Mutating an antibody against a bacterial HPr protein

The target was the PTS HPr component phosphorylation site protein from Lachnospiraceae bacterium KH1T2.

Target sequence: MKKCLKINLKNEKQIKEFCNINAKSECDIDVEKGRGYIDGKSILGVLSLNLMKPIQVFLFGDDERIEELENQYKVSDLIFEG

Starting antibody Fv, numbered sequentially along each chain: VH: QVQLVQSGAEVKKPGSSVKVSCKASGGNFRRSAFSWVRQAPGQGLEWMGWIILVLDMINYAQKFQGRVIITADESSNTAYMELNSLKSEDTAVYYCAKDDDHDDDDDSGDYHDALYIWGQGTMVTVSS VL: DIVLTQTPLSLPVSLGDQASISCRSSQSIPSRYGNKRLHWYLQKPGQSPKLLIYKASNRVSGVPDRFSGSGSGTDFTLKISRVEAEDLGVYFCSQEGPLLRTTFGAGTKLELK

Predicted structure:
Amino acid sequence: MKKCLKINLKNEKQIKEFCNINAKSECDIDVEKGRGYIDGKSILGVLSLNLMKPIQVFLFGDDERIEELENQYKVSDLIFEG
Amino acid sequence: QVQLVQSGAEVKKPGSSVKVSCKASGGNFRRSAFSWVRQAPGQGLEWMGWIILVLDMINYAQKFQGRVIITADESSNTAYMELNSLKSEDTAVYYCAKDDDHDDDDDSGDYHDALYIWGQGTMVTVSS
Amino acid sequence: DIVLTQTPLSLPVSLGDQASISCRSSQSIPSRYGNKRLHWYLQKPGQSPKLLIYKASNRVSGVPDRFSGSGSGTDFTLKISRVEAEDLGVYFCSQEGPLLRTTFGAGTKLELK
């Protein structure tokens, strides 16, 4: 299963929360950077992201775990709705 | 281009401490991972630990746990490594190194998730 | 921690030779989207280490295409298709484990016969 969404990491608290949430998740998390992808569980990868704009994220897992992860992003105010 | 400039060589007695500094000439200091790596004469590279200020995270290699203290001062853009209870086998060149320089508008997709930028090294000699 | 074993420890060559350096890990190096956190460094005499290859196979900008990295799982290789004098020095592989815990191979000295 796969879900696509956008994230805003506008401050240091959100960067830290994103890293912590991803590290604890059972989902695989891919983050778009230019024409490539980084591992959303990679601390150095996340720190390399362009924070001037919303970030495309792909979540992989079963539907329940994807929903849990998405809800954690919502609680931390990371979701970009456009 | 970011550069890392380290403090000068030191000669120490066994049982004492050393604190090596690593000043960054630019880049995003808080978003950088600053690692410390040492190299005994004629030997290989040995990772000691890192600090990342934006995450409030510090991690030490098990071998150095309890003897090493890694800190950073963002007002001076300087990372520090202090090694306590020095022994002759701590004689080495101590390097600071960091990941790639981050550009907030960089959309190239390239990312060096390794130790990309290295300081010049600091020789610490521990002699009885 | 993961142990990286480099072979050979010394590699005498003539200029123009092909060189091949092995790095074997004690545990499989995780690979997601080919993002293998195994890297290669060159340290020339009297200098700091310098990153050559990151994520097993990607050359740092400015590194000549005679350098190539490959491998997966536990076995990784750095090849130099035609050794030049500027390539002499000690080559280290490295990996990053959980929480960015880094280990290095013991190094391979590339030197003239």

All structures and binding changes described here were computed predictions, not laboratory measurements.

Round one changed heavy Ala33 to Leu, which was predicted to help binding. From its place in CDR-H1, the alanine had only grazed target Leu44, whereas leucine packed against it. Heavy Tyr111 also picked up a contact with target Ile38. The longer hydrocarbon side chain probably covered a hydrophobic spot that a methyl group could hardly reach. This design became the parent sequence, the basis for the next mutation.

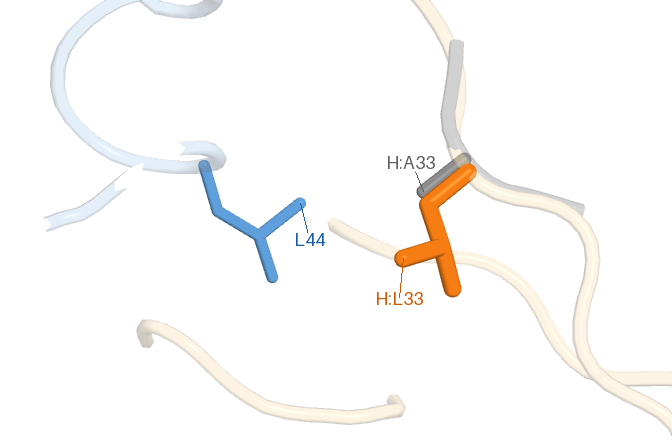
Heavy Ala33 to Leu beside target Leu44, with the old side chain in gray, the new one in orange and the target in blue. The close-ups each come from a single predicted structure, whose polar contacts are dashed; some don't hold up in repeat predictions, and the text doesn't count them.

When the binder underwent light Leu100 to Asp, its complex was predicted to form more readily. This CDR-L3 leucine had rested on target Ile43 and Leu44. Aspartate lay against target Ser42 and Ile43 and hydrogen-bonded to the backbone of Ile43 and Leu44. Backbone NH groups at the start of a helix are natural partners for a carboxylate, which may explain the gain. Elsewhere, heavy Trp50 reached target Ile43, while heavy Asp107 lost its salt bridge to target Lys53. The mutation was kept.

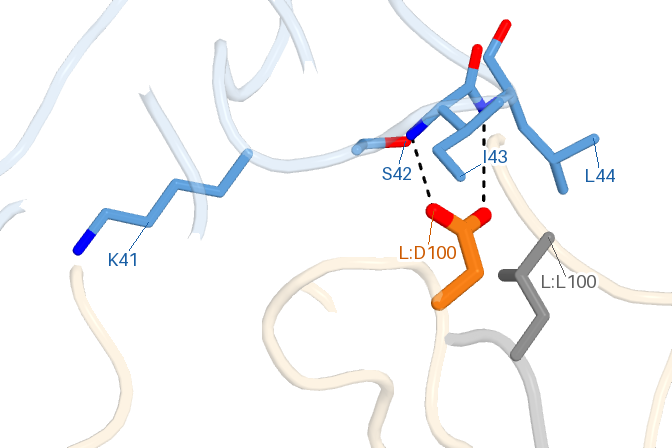
Light Leu100 to Asp, with target Lys41, Ser42, Ile43 and Leu44.

With heavy Leu55 to Phe, the binder was expected to bind less avidly. The CDR-H2 leucine had touched target Ile15 and Leu47. Phenylalanine kept both and added packing and a backbone hydrogen bond with target Lys16, but heavy Asp56 lost its own bond to that lysine, and light Leu99 left target Cys19. The ring may have made room for itself at its neighbors' expense. Leucine stayed.

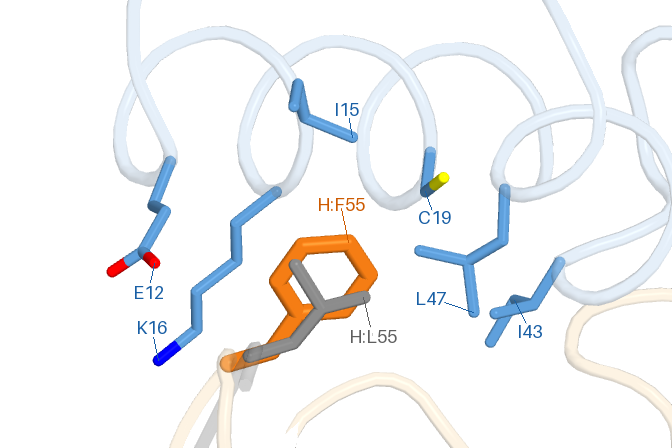
Heavy Leu55 to Phe among target Ile15, Lys16, Cys19 and Leu47.

For light Leu99 to Ile, the computed verdict was worse binding. In CDR-L3, leucine had nestled against target Cys19, Ala23 and Ile43 while its backbone hydrogen-bonded to that of target Lys41. Isoleucine preserved all but the Cys19 contact, and neighboring light Pro98 came away from target Ala23. Since both side chains are similarly hydrophobic, branching closer to the backbone was the likely problem. The mutation was dropped.

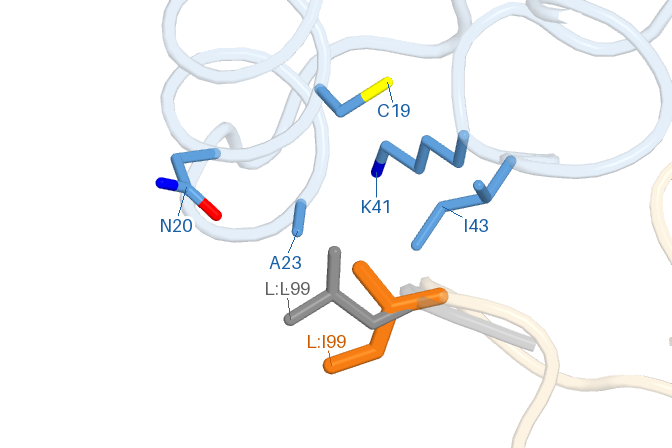
Light Leu99 to Ile, with target Cys19, Ala23, Lys41 and Ile43.

When introduced in round five, heavy Leu33 to Phe had little effect on predicted binding. The ring leaned on target Leu44 as leucine had, while surrounding contacts shuffled: target Ser42, for example, traded a hydrogen bond with heavy Asp113 for one with light Asp100. Reaching Leu44 seemed to be what mattered, with no reward for extra bulk. The parent sequence kept leucine.

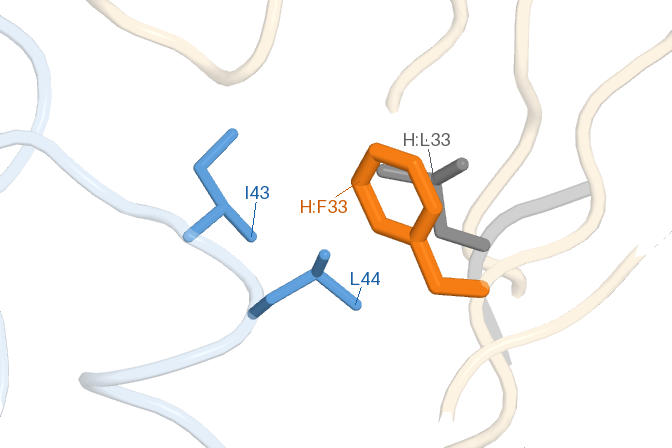
Heavy Leu33 to Phe beside target Ile43 and Leu44.

Put simply, light Arg32 to Lys left the modelled binder sticking about as tightly as before. The CDR-L1 arginine had formed a salt bridge with target Asp28 and touched target Phe60. Lysine lay against both without the bridge, and light Tyr33 gained a contact with target Phe58. Either the bridge contributed little or the new packing made up for it. Arginine was retained.

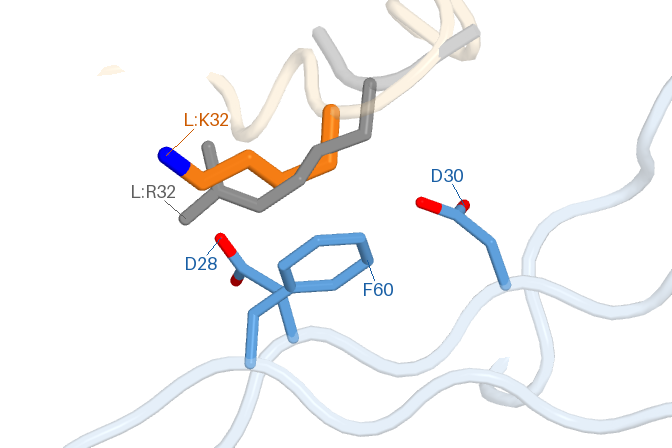
Light Arg32 to Lys near target Asp28, Asp30 and Phe60.

Round seven paired light Leu99 to Ile with light Asp100 to Tyr. Together they made no real difference to predicted binding. Position 99 lost all its lasting contacts, including the backbone bond to target Lys41. Tyr100, like aspartate, hydrogen-bonded to the backbone of target Ile43 and Leu44, and it also packed against both and bonded to target Ser42. Because Ile99 alone had been unfavorable, tyrosine may have compensated, though it was never tested separately. Neither mutation was kept.

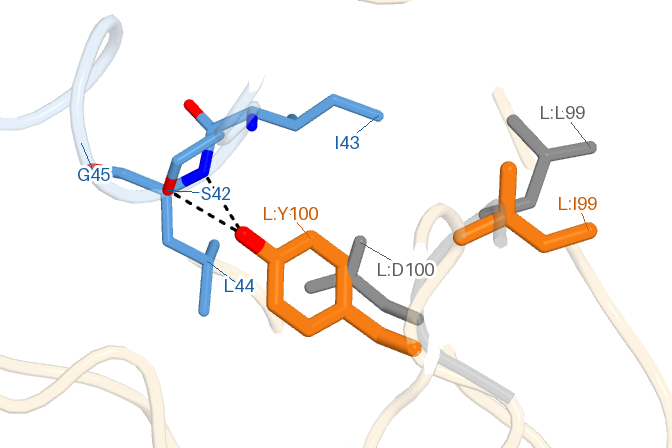
Light Leu99 to Ile and Asp100 to Tyr near target Ser42 through Gly45, with the old binder laid onto the new pose.

Once the binder underwent heavy Asp103 to Tyr and heavy Gly109 to Ser, the complex was predicted to form more readily. Neither CDR-H3 position had been in consistent contact with the target, and afterward Tyr103 only brushed target Ser48, as Ser109 did target Lys33. Such faint contacts did not explain the gain. Removing a charge from a very acidic loop, or replacing a flexible glycine, might have settled its shape, but neither mutation could be credited individually. Both entered the parent sequence.

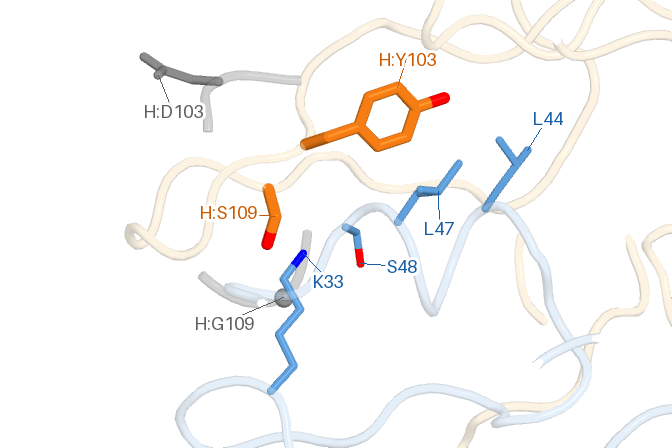
Heavy Asp103 to Tyr and Gly109 to Ser near target Lys33, Leu44, Leu47 and Ser48, with the old binder laid onto the new pose.

With light Tyr33 to Lys, the binder was expected to bind much as before. The CDR-L1 tyrosine had spanned target Asp30, Tyr37 and Phe60, of which lysine touched only Tyr37. Meanwhile, heavy Asp106 gained a backbone-to-backbone hydrogen bond with target Gly34. The ring's broader coverage appeared dispensable, but lysine offered no advantage and was not adopted.

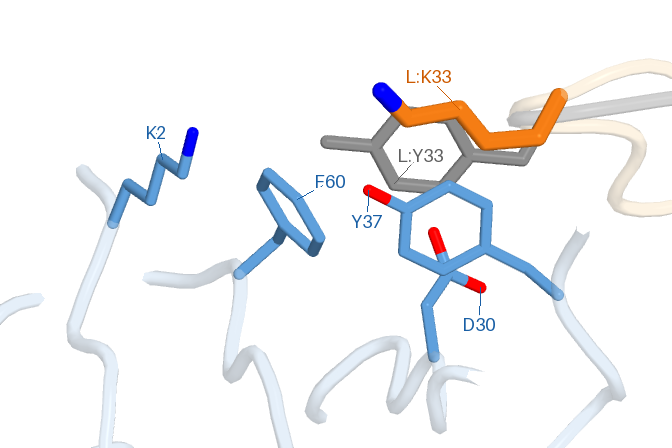
Light Tyr33 to Lys, with target Lys2, Asp30, Tyr37 and Phe60.

For heavy Leu53 to Pro combined with light Tyr33 to Lys, the computed verdict was worse binding. Lysine again touched only target Tyr37, and heavy position 53, in CDR-H2, had no lasting target contact in either form. Nearby, however, heavy Leu55 left target Leu47 and heavy Asp56 lost its bond to target Lys16. The salt bridge from light Arg37 to target Asp39 also disappeared. As the lysine alone had been neutral, proline was the likely cause, perhaps by distorting its loop. The pair was discarded.

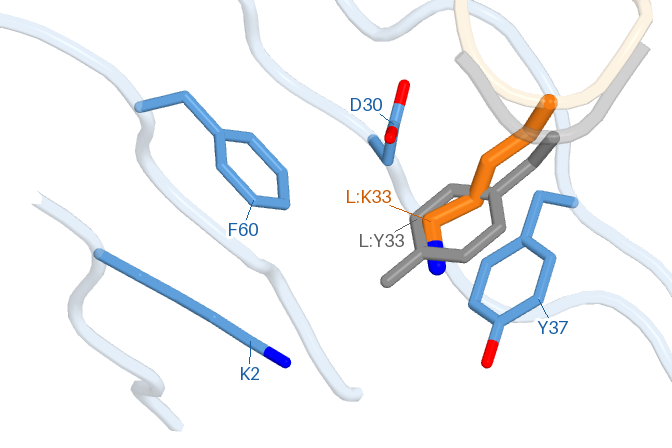
The light Tyr33 to Lys mutation of this pair, with target Asp30, Tyr37 and Phe60.

When introduced in round eleven, light Arg37 to Tyr severely impaired predicted binding. This CDR-L1 arginine had lain against target Asp39 and Ser42, forming a salt bridge with the aspartate. Tyrosine offered only a hydrogen bond to Asp39, and light Tyr33 and Asn35 both lost their hold on target Tyr37. A neutral hydroxyl was apparently a poor substitute for a positive charge facing this acidic residue. Arginine stayed.

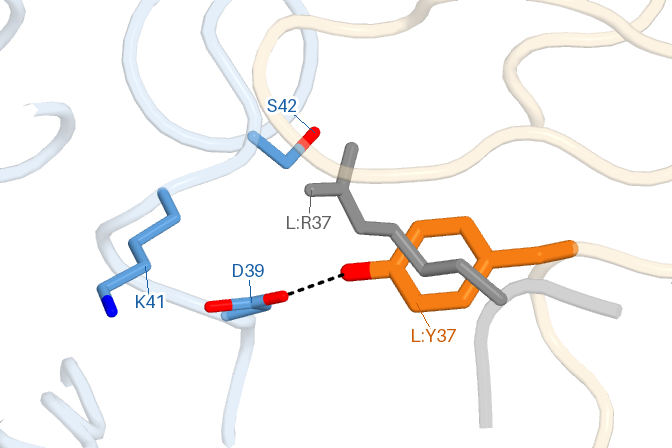
Light Arg37 to Tyr beside target Asp39, Lys41 and Ser42.

In short, heavy Asp100 to Glu left the modelled binder sticking about as well as before. Neither version of this CDR-H3 residue engaged the target consistently, so a longer side chain with the same charge presumably had little to alter. The parent sequence was unchanged.

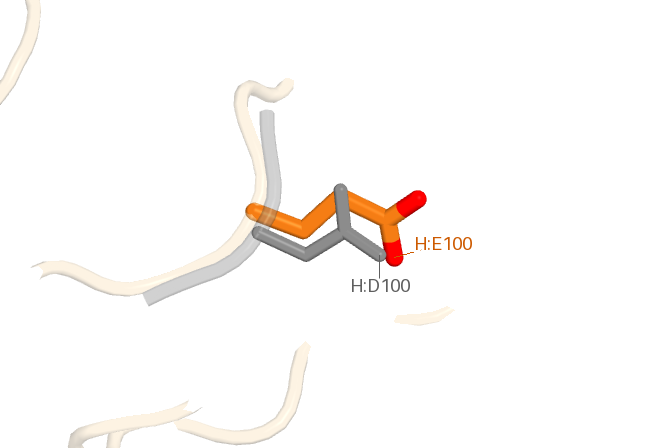
Heavy Asp100 to Glu, with no target residue close enough to be drawn.

Round thirteen changed light Pro98 to Asp, which was predicted to hurt binding badly. Proline had sat against target Ala23, while aspartate found no stable partner. Farther off, heavy Asp56 and Met57 lost contacts with target Lys16. The rigid, nonpolar ring probably both suited the alanine and held CDR-L3 in shape, jobs a charged, more flexible residue would do poorly. Proline was retained.

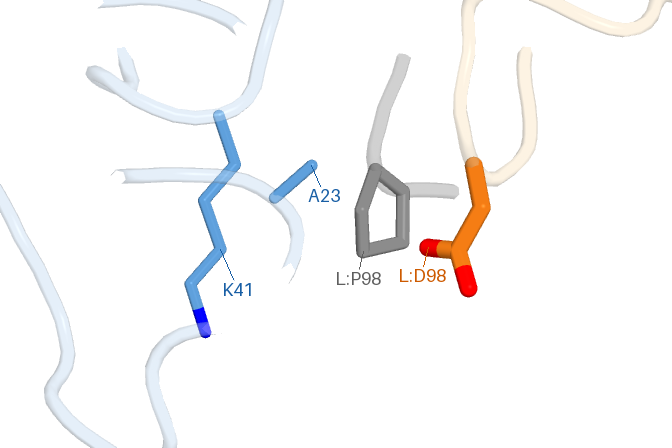
Light Pro98 to Asp near target Ala23 and Lys41.

When the binder underwent light Asn35 to His, the complex was predicted to form far less readily. The CDR-L1 asparagine had hydrogen-bonded to the backbone of target Tyr37 and touched target Ile38. Histidine instead bonded to target Asp30 and pressed against it and target Asp39. A compact amide seemed to fit the backbone of this strand in a way that the larger ring's new contacts could not replace. The mutation was dropped.

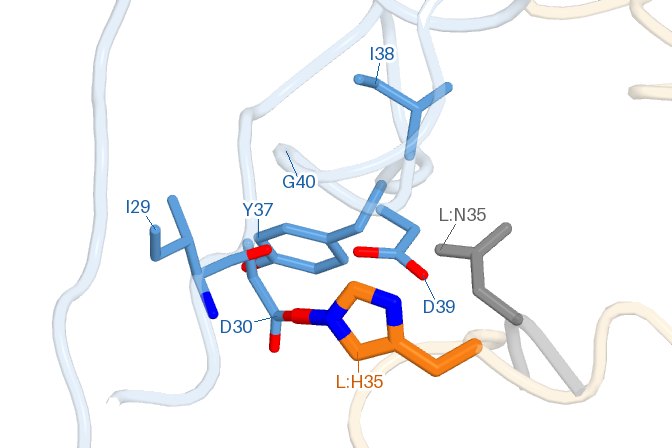
Light Asn35 to His, with target Asp30, Tyr37, Ile38 and Asp39.

With light Leu99 to Tyr, the binder was expected to bind far less avidly. Tyrosine kept leucine's contact with target Ala23 but gave up target Cys19, Ile43 and the backbone bond to Lys41. Light Arg37 also lost its salt bridge to target Asp39. Together with the isoleucine result, this suggested a snug site that suited leucine's shape and had no room for a large ring. Leucine stayed.

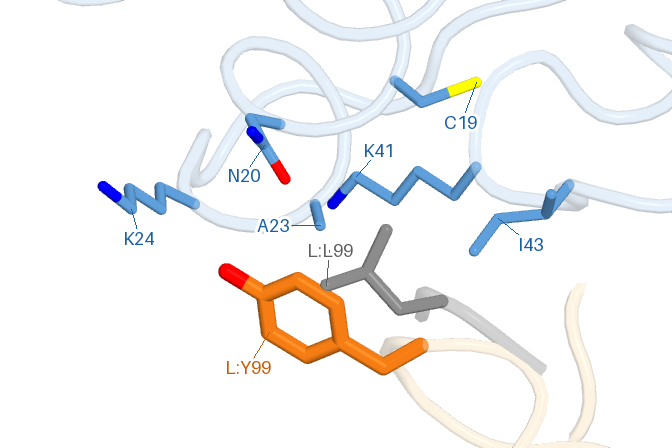
Light Leu99 to Tyr among target Cys19, Ala23, Lys41 and Ile43.

The best design overall came from round eight and carried heavy Ala33 to Leu, Asp103 to Tyr and Gly109 to Ser, plus light Leu100 to Asp. Its predicted binding was far better than the starting antibody's, and its interface was modelled with confidence.

Final sequence: VH: QVQLVQSGAEVKKPGSSVKVSCKASGGNFRRSLFSWVRQAPGQGLEWMGWIILVLDMINYAQKFQGRVIITADESSNTAYMELNSLKSEDTAVYYCAKDDDHYDDDDSSDYHDALYIWGQGTMVTVSS VL: DIVLTQTPLSLPVSLGDQASISCRSSQSIPSRYGNKRLHWYLQKPGQSPKLLIYKASNRVSGVPDRFSGSGSGTDFTLKISRVEAEDLGVYFCSQEGPLDRTTFGAGTKLELK

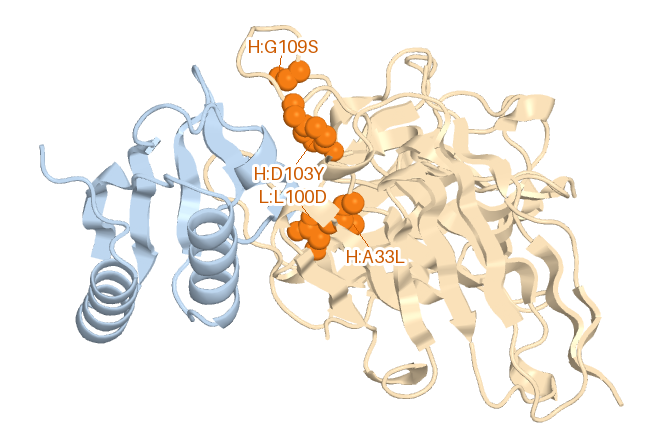
The final complex, with the target in pale blue, the binder in pale orange and side chains that differ from the start as orange spheres.

Against this target, the predictions favored hydrophobic cover for the helix bearing Ile43, Leu44 and Leu47, supplied by heavy Leu33, Trp50, Ile52, Val54 and Leu55. They also favored a hydrogen-bonding residue, such as aspartate, at light position 100 to meet that helix's backbone. Beside it, light Pro98 and Leu99 suited the nonpolar patch around target Ala23. Along the target's strand, the preference was polar: an amide at light 35 for the backbone of Tyr37, and a positive charge at light 37 for Asp39. Heavy Tyr103 and Ser109 were favored as a pair, for unclear reasons.

Light positions 32 and 33 tolerated lysine, heavy 33 phenylalanine and heavy 100 glutamate. The predictions argued against aromatic bulk at heavy 55 or light 35, 37 and 99, isoleucine alone at light 99, an acid at light 98 and, probably, proline at heavy 53.